Researcher: How does a small protein grip a site where an exposed strand and oily side chains lie among charged loops? The target is the inorganic pyrophosphatase Ppa from a Spirochaetota bacterium, and the binder is a 79-residue minibinder.

Target sequence: MEEQIKLLNLLKENDKTAIDKYRNIHFFENHVAFVGTPKKHQYDKSKIILLSDPFSDKKIFYEFSIDAIYLVEELGTISSQDGKNALQIRIWVKKGTVALKYEPFIIE

Starting binder: HIRIYNAKEAVKFAKEVLDEKNIEKYTLKQWRQIARLGGTPLGVYDDDLNDEEKEIMRRFADKAREVLAELEAEAEAAQ

The two are predicted to dock like this:
Amino acid sequence: MEEQIKLLNLLKENDKTAIDKYRNIHFFENHVAFVGTPKKHQYDKSKIILLSDPFSDKKIFYEFSIDAIYLVEELGTISSQDGKNALQIRIWVKKGTVALKYEPFIIE
Amino acid sequence: HIRIYNAKEAVKFAKEVLDEKNIEKYTLKQWRQIARLGGTPLGVYDDDLNDEEKEIMRRFADKAREVLAELEAEAEAAQ
Repeated sequence: MEEQIKLLNLLKENDKTAIDKYRNIHFFENHVAFVGTPKKHQYDKSKIILLSDPFSDKKIFYEFSIDAIYLVEELGTISSQDGKNALQIRIWVKKGTVALKYEPFIIE
Repeated sequence: HIRIYNAKEAVKFAKEVLDEKNIEKYTLKQWRQIARLGGTPLGVYDDDLNDEEKEIMRRFADKAREVLAELEAEAEAAQ
């Protein structure tokens, strides 16, 4: 949880849309949202992981470049039946942004 | 194709990669994918791993990056 909050704050510091958001009603026409729990990329500080279902044994997650994230919103904390907690955020990226999705991870 | 759905499968695969006899089993293209597995998913699986399993995954990630770096250097030198 503490690391997830630190990642949220990092993304907020990198927010590129403060002026554009308030001036451009078309922002939502040109950007797409992803929701999940932020996780640290182990060795690439320019990347962030977004985990779609933090409590599932079957992990589905996305890799984004932090520079591709235009807006981040805190959605709050979700809890599992067995008492685990995870932060939920919504990130907005420009349509056409390449995001790697893992479901499952494949070695070809 | 090798498919990894969860933390248990990731550890099992990592143990296979850490066995030196299996390094030559994979192509350069596959090693790029293996190194990506070591870097990207490790933070995803840590919540489901015990300390021994986390150490296995850390060793796997380091090994995969070392092997990939060697193979890419050899490929570049051959050009």

Modeller: It has to cover the nonpolar surface while giving polar groups partners. All structures and outcomes here are predictions, not measurements. Initially, binder I2 and I4 pair backbones with target I107 and F105, while the binder's third helix runs across target F61 and the loop around Q42. Each variant is compared with the parent, the best design so far.

Researcher: What does G39->E do in that helix?

Modeller: It is computed to be unfavorable. Binder G39 makes a backbone hydrogen bond with target Q42, whereas the glutamate variant has no reliable pose, so its contacts cannot tell us why.

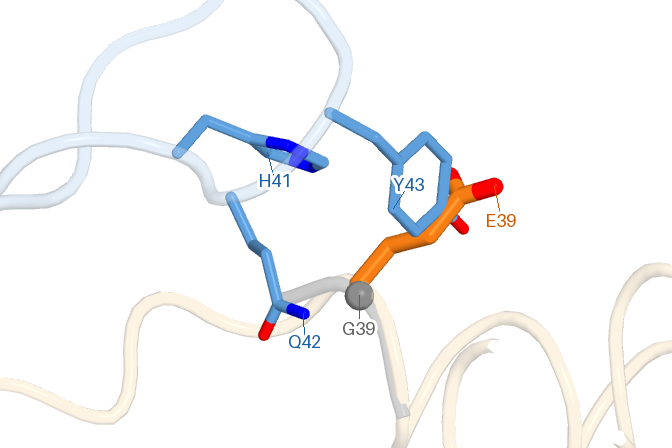
G39->E overlaid on the parent's pose near target H41, Q42 and Y43, with the old side chain gray, the new one orange and target residues blue. The close-ups each come from a single predicted structure, whose polar contacts are dashed; a bond that most other predictions lack is treated as absent in the text.

Researcher: And P41->M, further along the helix?

Modeller: That is computed to be strongly favorable, and becomes the parent. Proline touches target F61 and F105. Methionine keeps only F105, but binder T40 and V44 now reach that ring too, and binder Y45 hydrogen-bonds to target E103. A flexible side chain and a restored backbone NH may let the helix settle around F105.

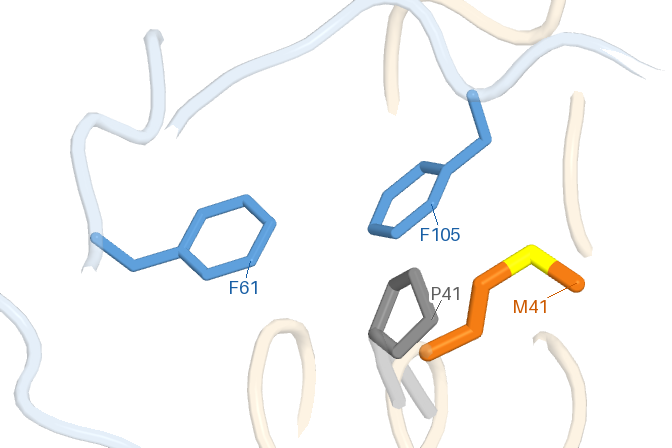
P41->M with target F61 and F105.

Researcher: How does G39->F fare on this parent?

Modeller: It is computed to be very unfavorable. The ring lies against target Q42 and Y43, but the backbone bond to Q42 disappears, as do binder T40's hydrogen bonds to target H41 and E63. The added bulk probably disturbs the fit against this loop.

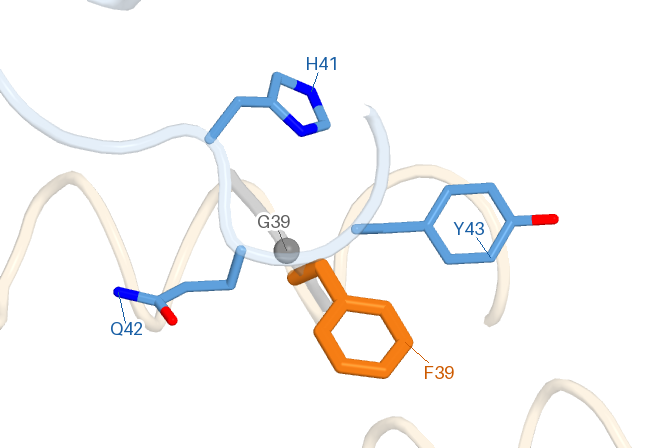
G39->F with target H41, Q42 and Y43.

Researcher: What about the neighboring T40->L?

Modeller: This replacement is computed to be favorable and is carried forward. Threonine hydrogen-bonds to target H41 and E63 and touches F61 and F105; leucine instead nestles against I49, Y102 and F105. Burying that largely nonpolar patch seems to outweigh the lost hydrogen bonds. Binder D48 also gains a salt bridge to target K84.

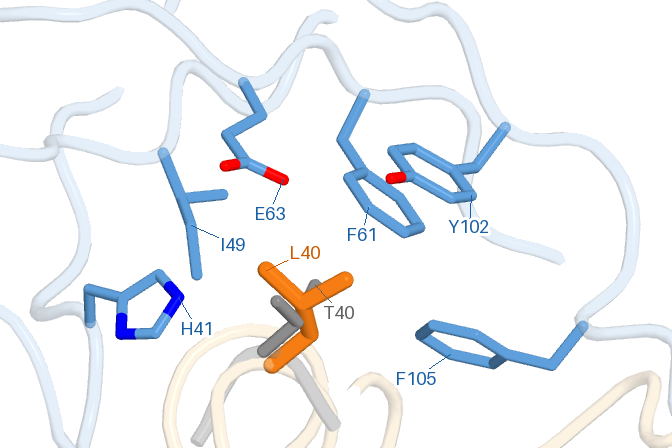
T40->L with target H41, I49, F61, E63, Y102 and F105.

Researcher: Suppose we combine G39->Y + L40->I.

Modeller: The pair is computed to be strongly unfavorable. Tyrosine trades the backbone bond to target Q42 for contact with Q42 and Y43, much as phenylalanine does. Isoleucine keeps target F105 and picks up F61, but leaves I49 and Y102. Either replacement could contribute.

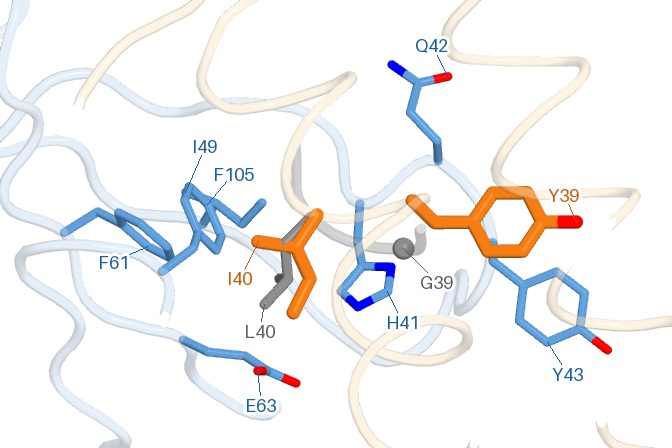
G39->Y + L40->I with target H41, Q42, Y43, I49, F61, E63 and F105.

Researcher: And G39->I alone?

Modeller: It too is computed to be very unfavorable. Isoleucine touches target Y43, but the backbone bond to Q42 goes, and binder L40 loses target I49. Binder D46 and D48 also lose their salt bridges to target K39 and K84, suggesting that the disturbance travels along the helix.

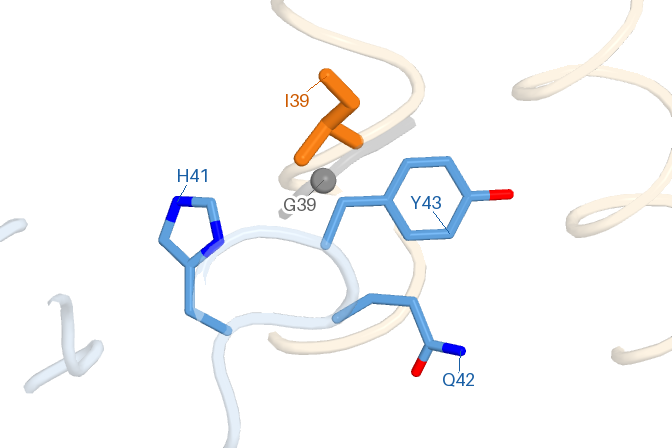
G39->I with target H41, Q42 and Y43.

Researcher: What does G39->E do now that the parent has M41 and L40?

Modeller: Here it is computed to be neutral, so glycine stays. Glutamate rests against target H41 and Y43 while preserving the backbone bond to Q42. Keeping that bond may matter more than having no side chain, and the same replacement can fare differently in different parents.

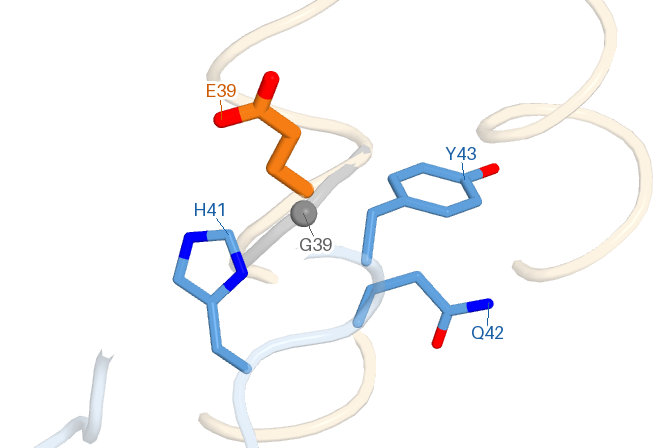
G39->E with target H41, Q42 and Y43.

Researcher: What happens with D46->W, also in the third helix?

Modeller: The change is computed to be unfavorable. Aspartate forms a salt bridge with target K39, though it also sits near the like-charged E3. Tryptophan gives up both for contact with target Q42, and binder G39 loses its backbone bond there. Those polar links appear to be worth more than the ring's added surface.

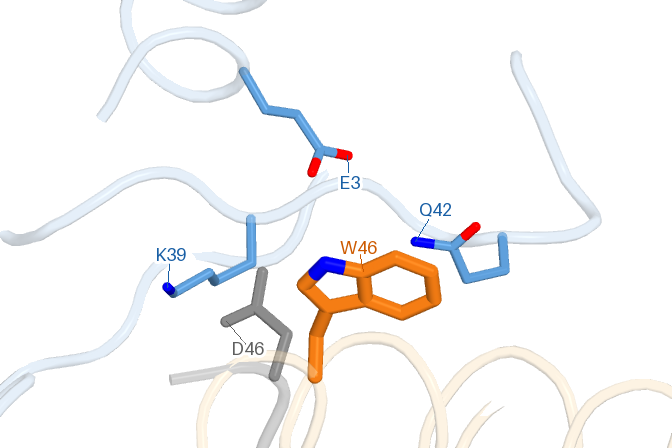
D46->W with target E3, K39 and Q42.

Researcher: And Q33->G, earlier in that helix?

Modeller: It is computed to be neutral and is not kept. Glutamine lies against target I107 and hydrogen-bonds to the backbone of E108, while glycine only grazes I107. Binder Q30 contacts the same target residues, which may make Q33 dispensable.

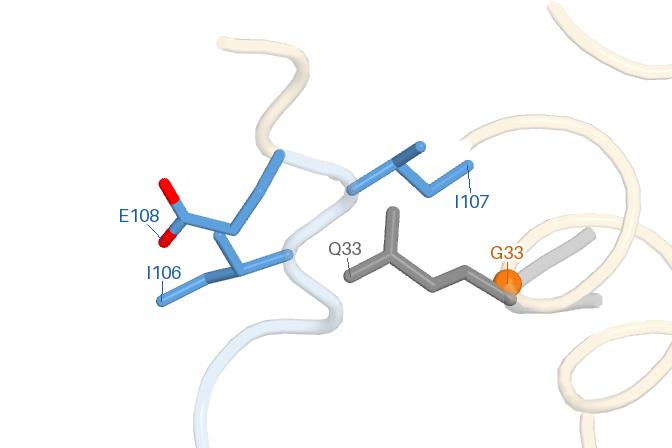
Q33->G with target I106, I107 and E108.

Researcher: How about N6->T + L37->A?

Modeller: Together they are computed to be favorable, giving a new parent. In the loop after the binder's first strand, threonine rests on target D57, which asparagine hardly reaches. In the helix, alanine keeps leucine's contact with target F105 but lets go of I107. Binder L40 gains target H41, and binder D62 hydrogen-bonds to target Y43. The smaller residue may let the helix reseat, but neither replacement can be credited separately.

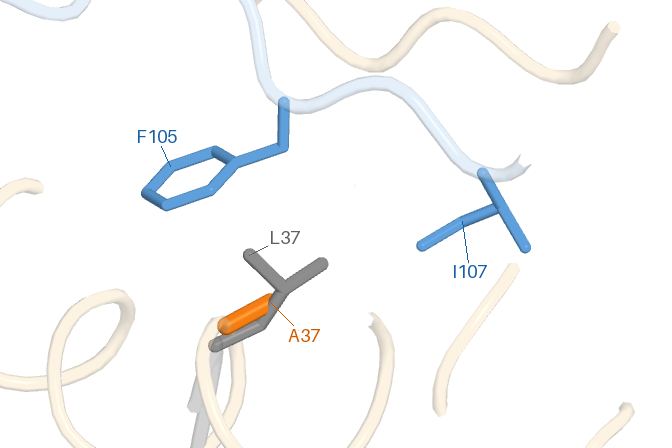
L37->A with target F105 and I107.

Researcher: What comes of L40->I + Y45->W?

Modeller: This combination is computed to be unfavorable. Isoleucine retains target I49 and F105 but exchanges H41 and Y102 for F61. Tryptophan touches target K59 and F105, just as tyrosine does. Both variants with isoleucine here lose Y102, hinting that leucine's shape fits better, though each carries a second replacement.

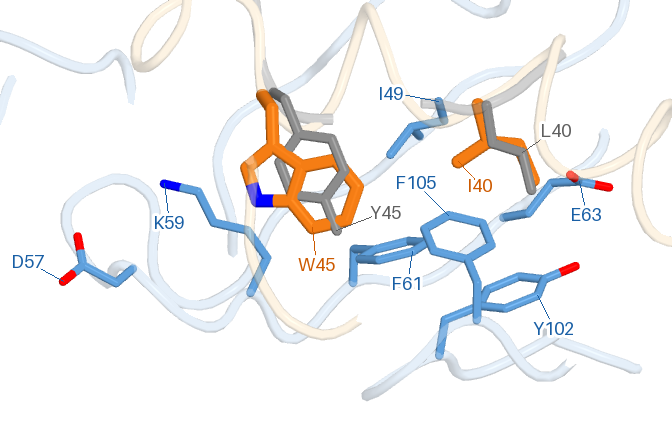
L40->I + Y45->W with target I49, D57, K59, F61, E63, Y102 and F105.

Researcher: And V44->Y + R65->K, across the third and fourth helices?

Modeller: They are computed to be strongly unfavorable. In the parent, valine fits against target I49, K59 and F61, and arginine lies on target Y43. The variant has no dependable pose. Tyrosine might overfill valine's space, but that is conjecture, and the lysine could matter too.

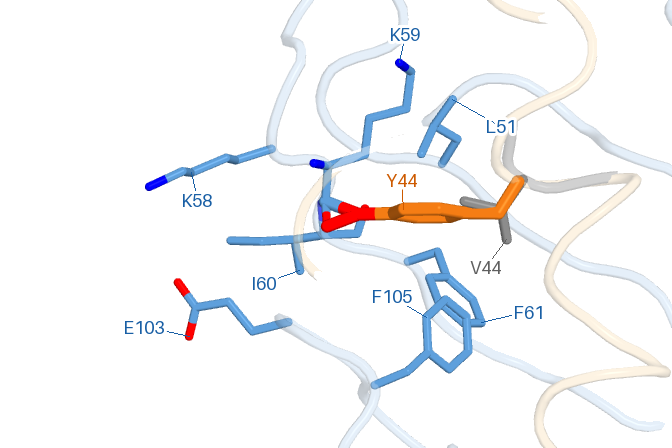
V44->Y with target L51, K58, K59, I60, F61, E103 and F105.

Researcher: What about I2->A + A61->V, in the first strand and fourth helix?

Modeller: That variant is computed to be very unfavorable. Binder I2 pairs with and packs against target I107, whereas alanine touches F105 in a shifted pose. Binder I4 loses its backbone bond to F105, and binder H1 and R3 pair with target E108 and I106 instead. At binder position 61, valine loses alanine's packing and hydrogen bond with target Y43. The strand seems to slip out of register, though either replacement could be responsible.

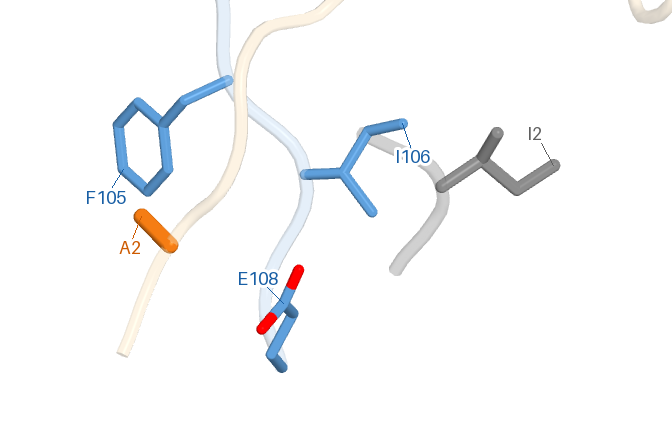
I2->A with target F105, I106 and E108, the old binder overlaid on the new pose.

Researcher: How does L42->A + Y45->E compare?

Modeller: It is computed to be strongly unfavorable. Binder L42 only brushes target Q42, while binder Y45 covers target K59 and F105. With no trustworthy pose for the variant, the cause is uncertain, although swapping an aromatic ring for a charge beside F105 is a plausible cost.

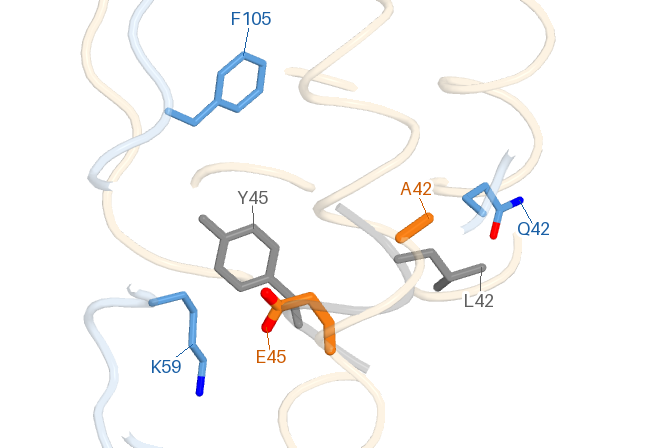
L42->A + Y45->E with target Q42, K59 and F105.

Researcher: And D47->V, in the helix's run of aspartates?

Modeller: The swap is computed to be neutral, so the parent stands. The salt bridge to target K39 gives way to packing against target F55 and K84, plus a backbone hydrogen bond to K84. The new contacts may roughly repay the lost ones.

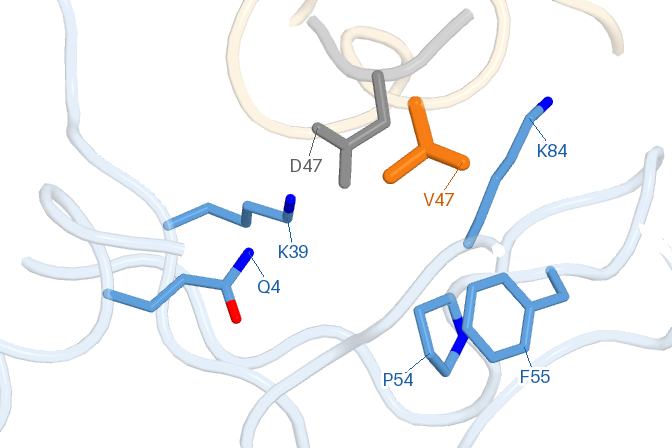
D47->V with target Q4, K39, P54, F55 and K84.

Researcher: What does R58->K do in the fourth helix?

Modeller: It is computed to be neutral as well, and is not adopted. Arginine skims target Q42 and Y43, and lysine skims only Q42. Binder R36 loses a hydrogen bond to target Y102, but keeping the charge at such a peripheral position seems to change little overall.

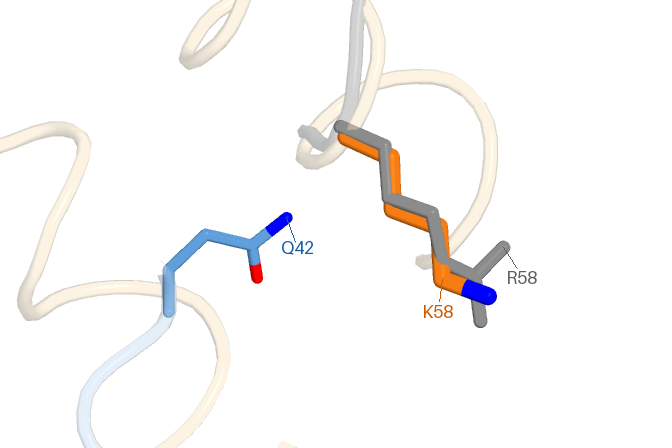
R58->K with target Q42.

Researcher: Which design comes out best overall?

Modeller: The one carrying N6->T + L37->A + T40->L + P41->M. It is computed to be much more favorable than the start, with a confidently predicted interface.

Final binder: HIRIYTAKEAVKFAKEVLDEKNIEKYTLKQWRQIARAGGLMLGVYDDDLNDEEKEIMRRFADKAREVLAELEAEAEAAQ

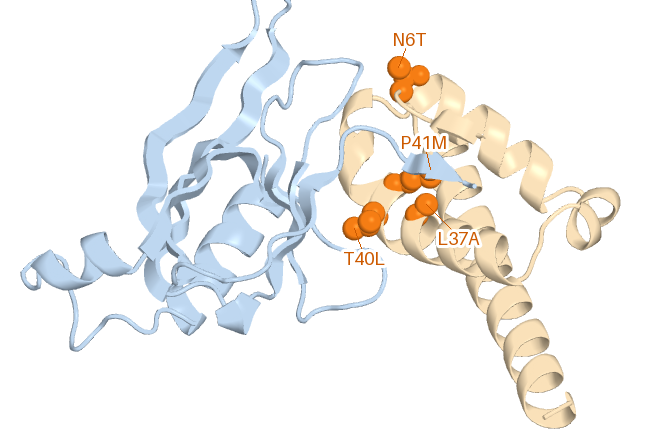
The final complex, with the target pale blue, the binder pale orange and side chains that differ from the start as orange spheres.

Researcher: So what does this target want from a binder?

Modeller: The predictions favor a nonpolar helical face around target F105, I49 and F61. That means leucine at binder position 40 and methionine rather than proline at 41. Compact V44 and aromatic Y45 complete that face, and A37 works together with T6, though the evidence for these comes from paired replacements. Alongside, binder I2 and I4 pair with the target's I107 and F105, and binder A61, D62 and R65 meet target Y43.

Binder position 39 should preserve its backbone bond to target Q42. Glycine does, glutamate is tolerated in one parent only, and bulky hydrophobic residues are best avoided. At binder position 46, the predictions prefer aspartate facing target K39 over tryptophan, while positions 33, 47 and 58 show some latitude. Avoid adding side-chain contact at the expense of the backbone bonds that appear to hold the binder in place.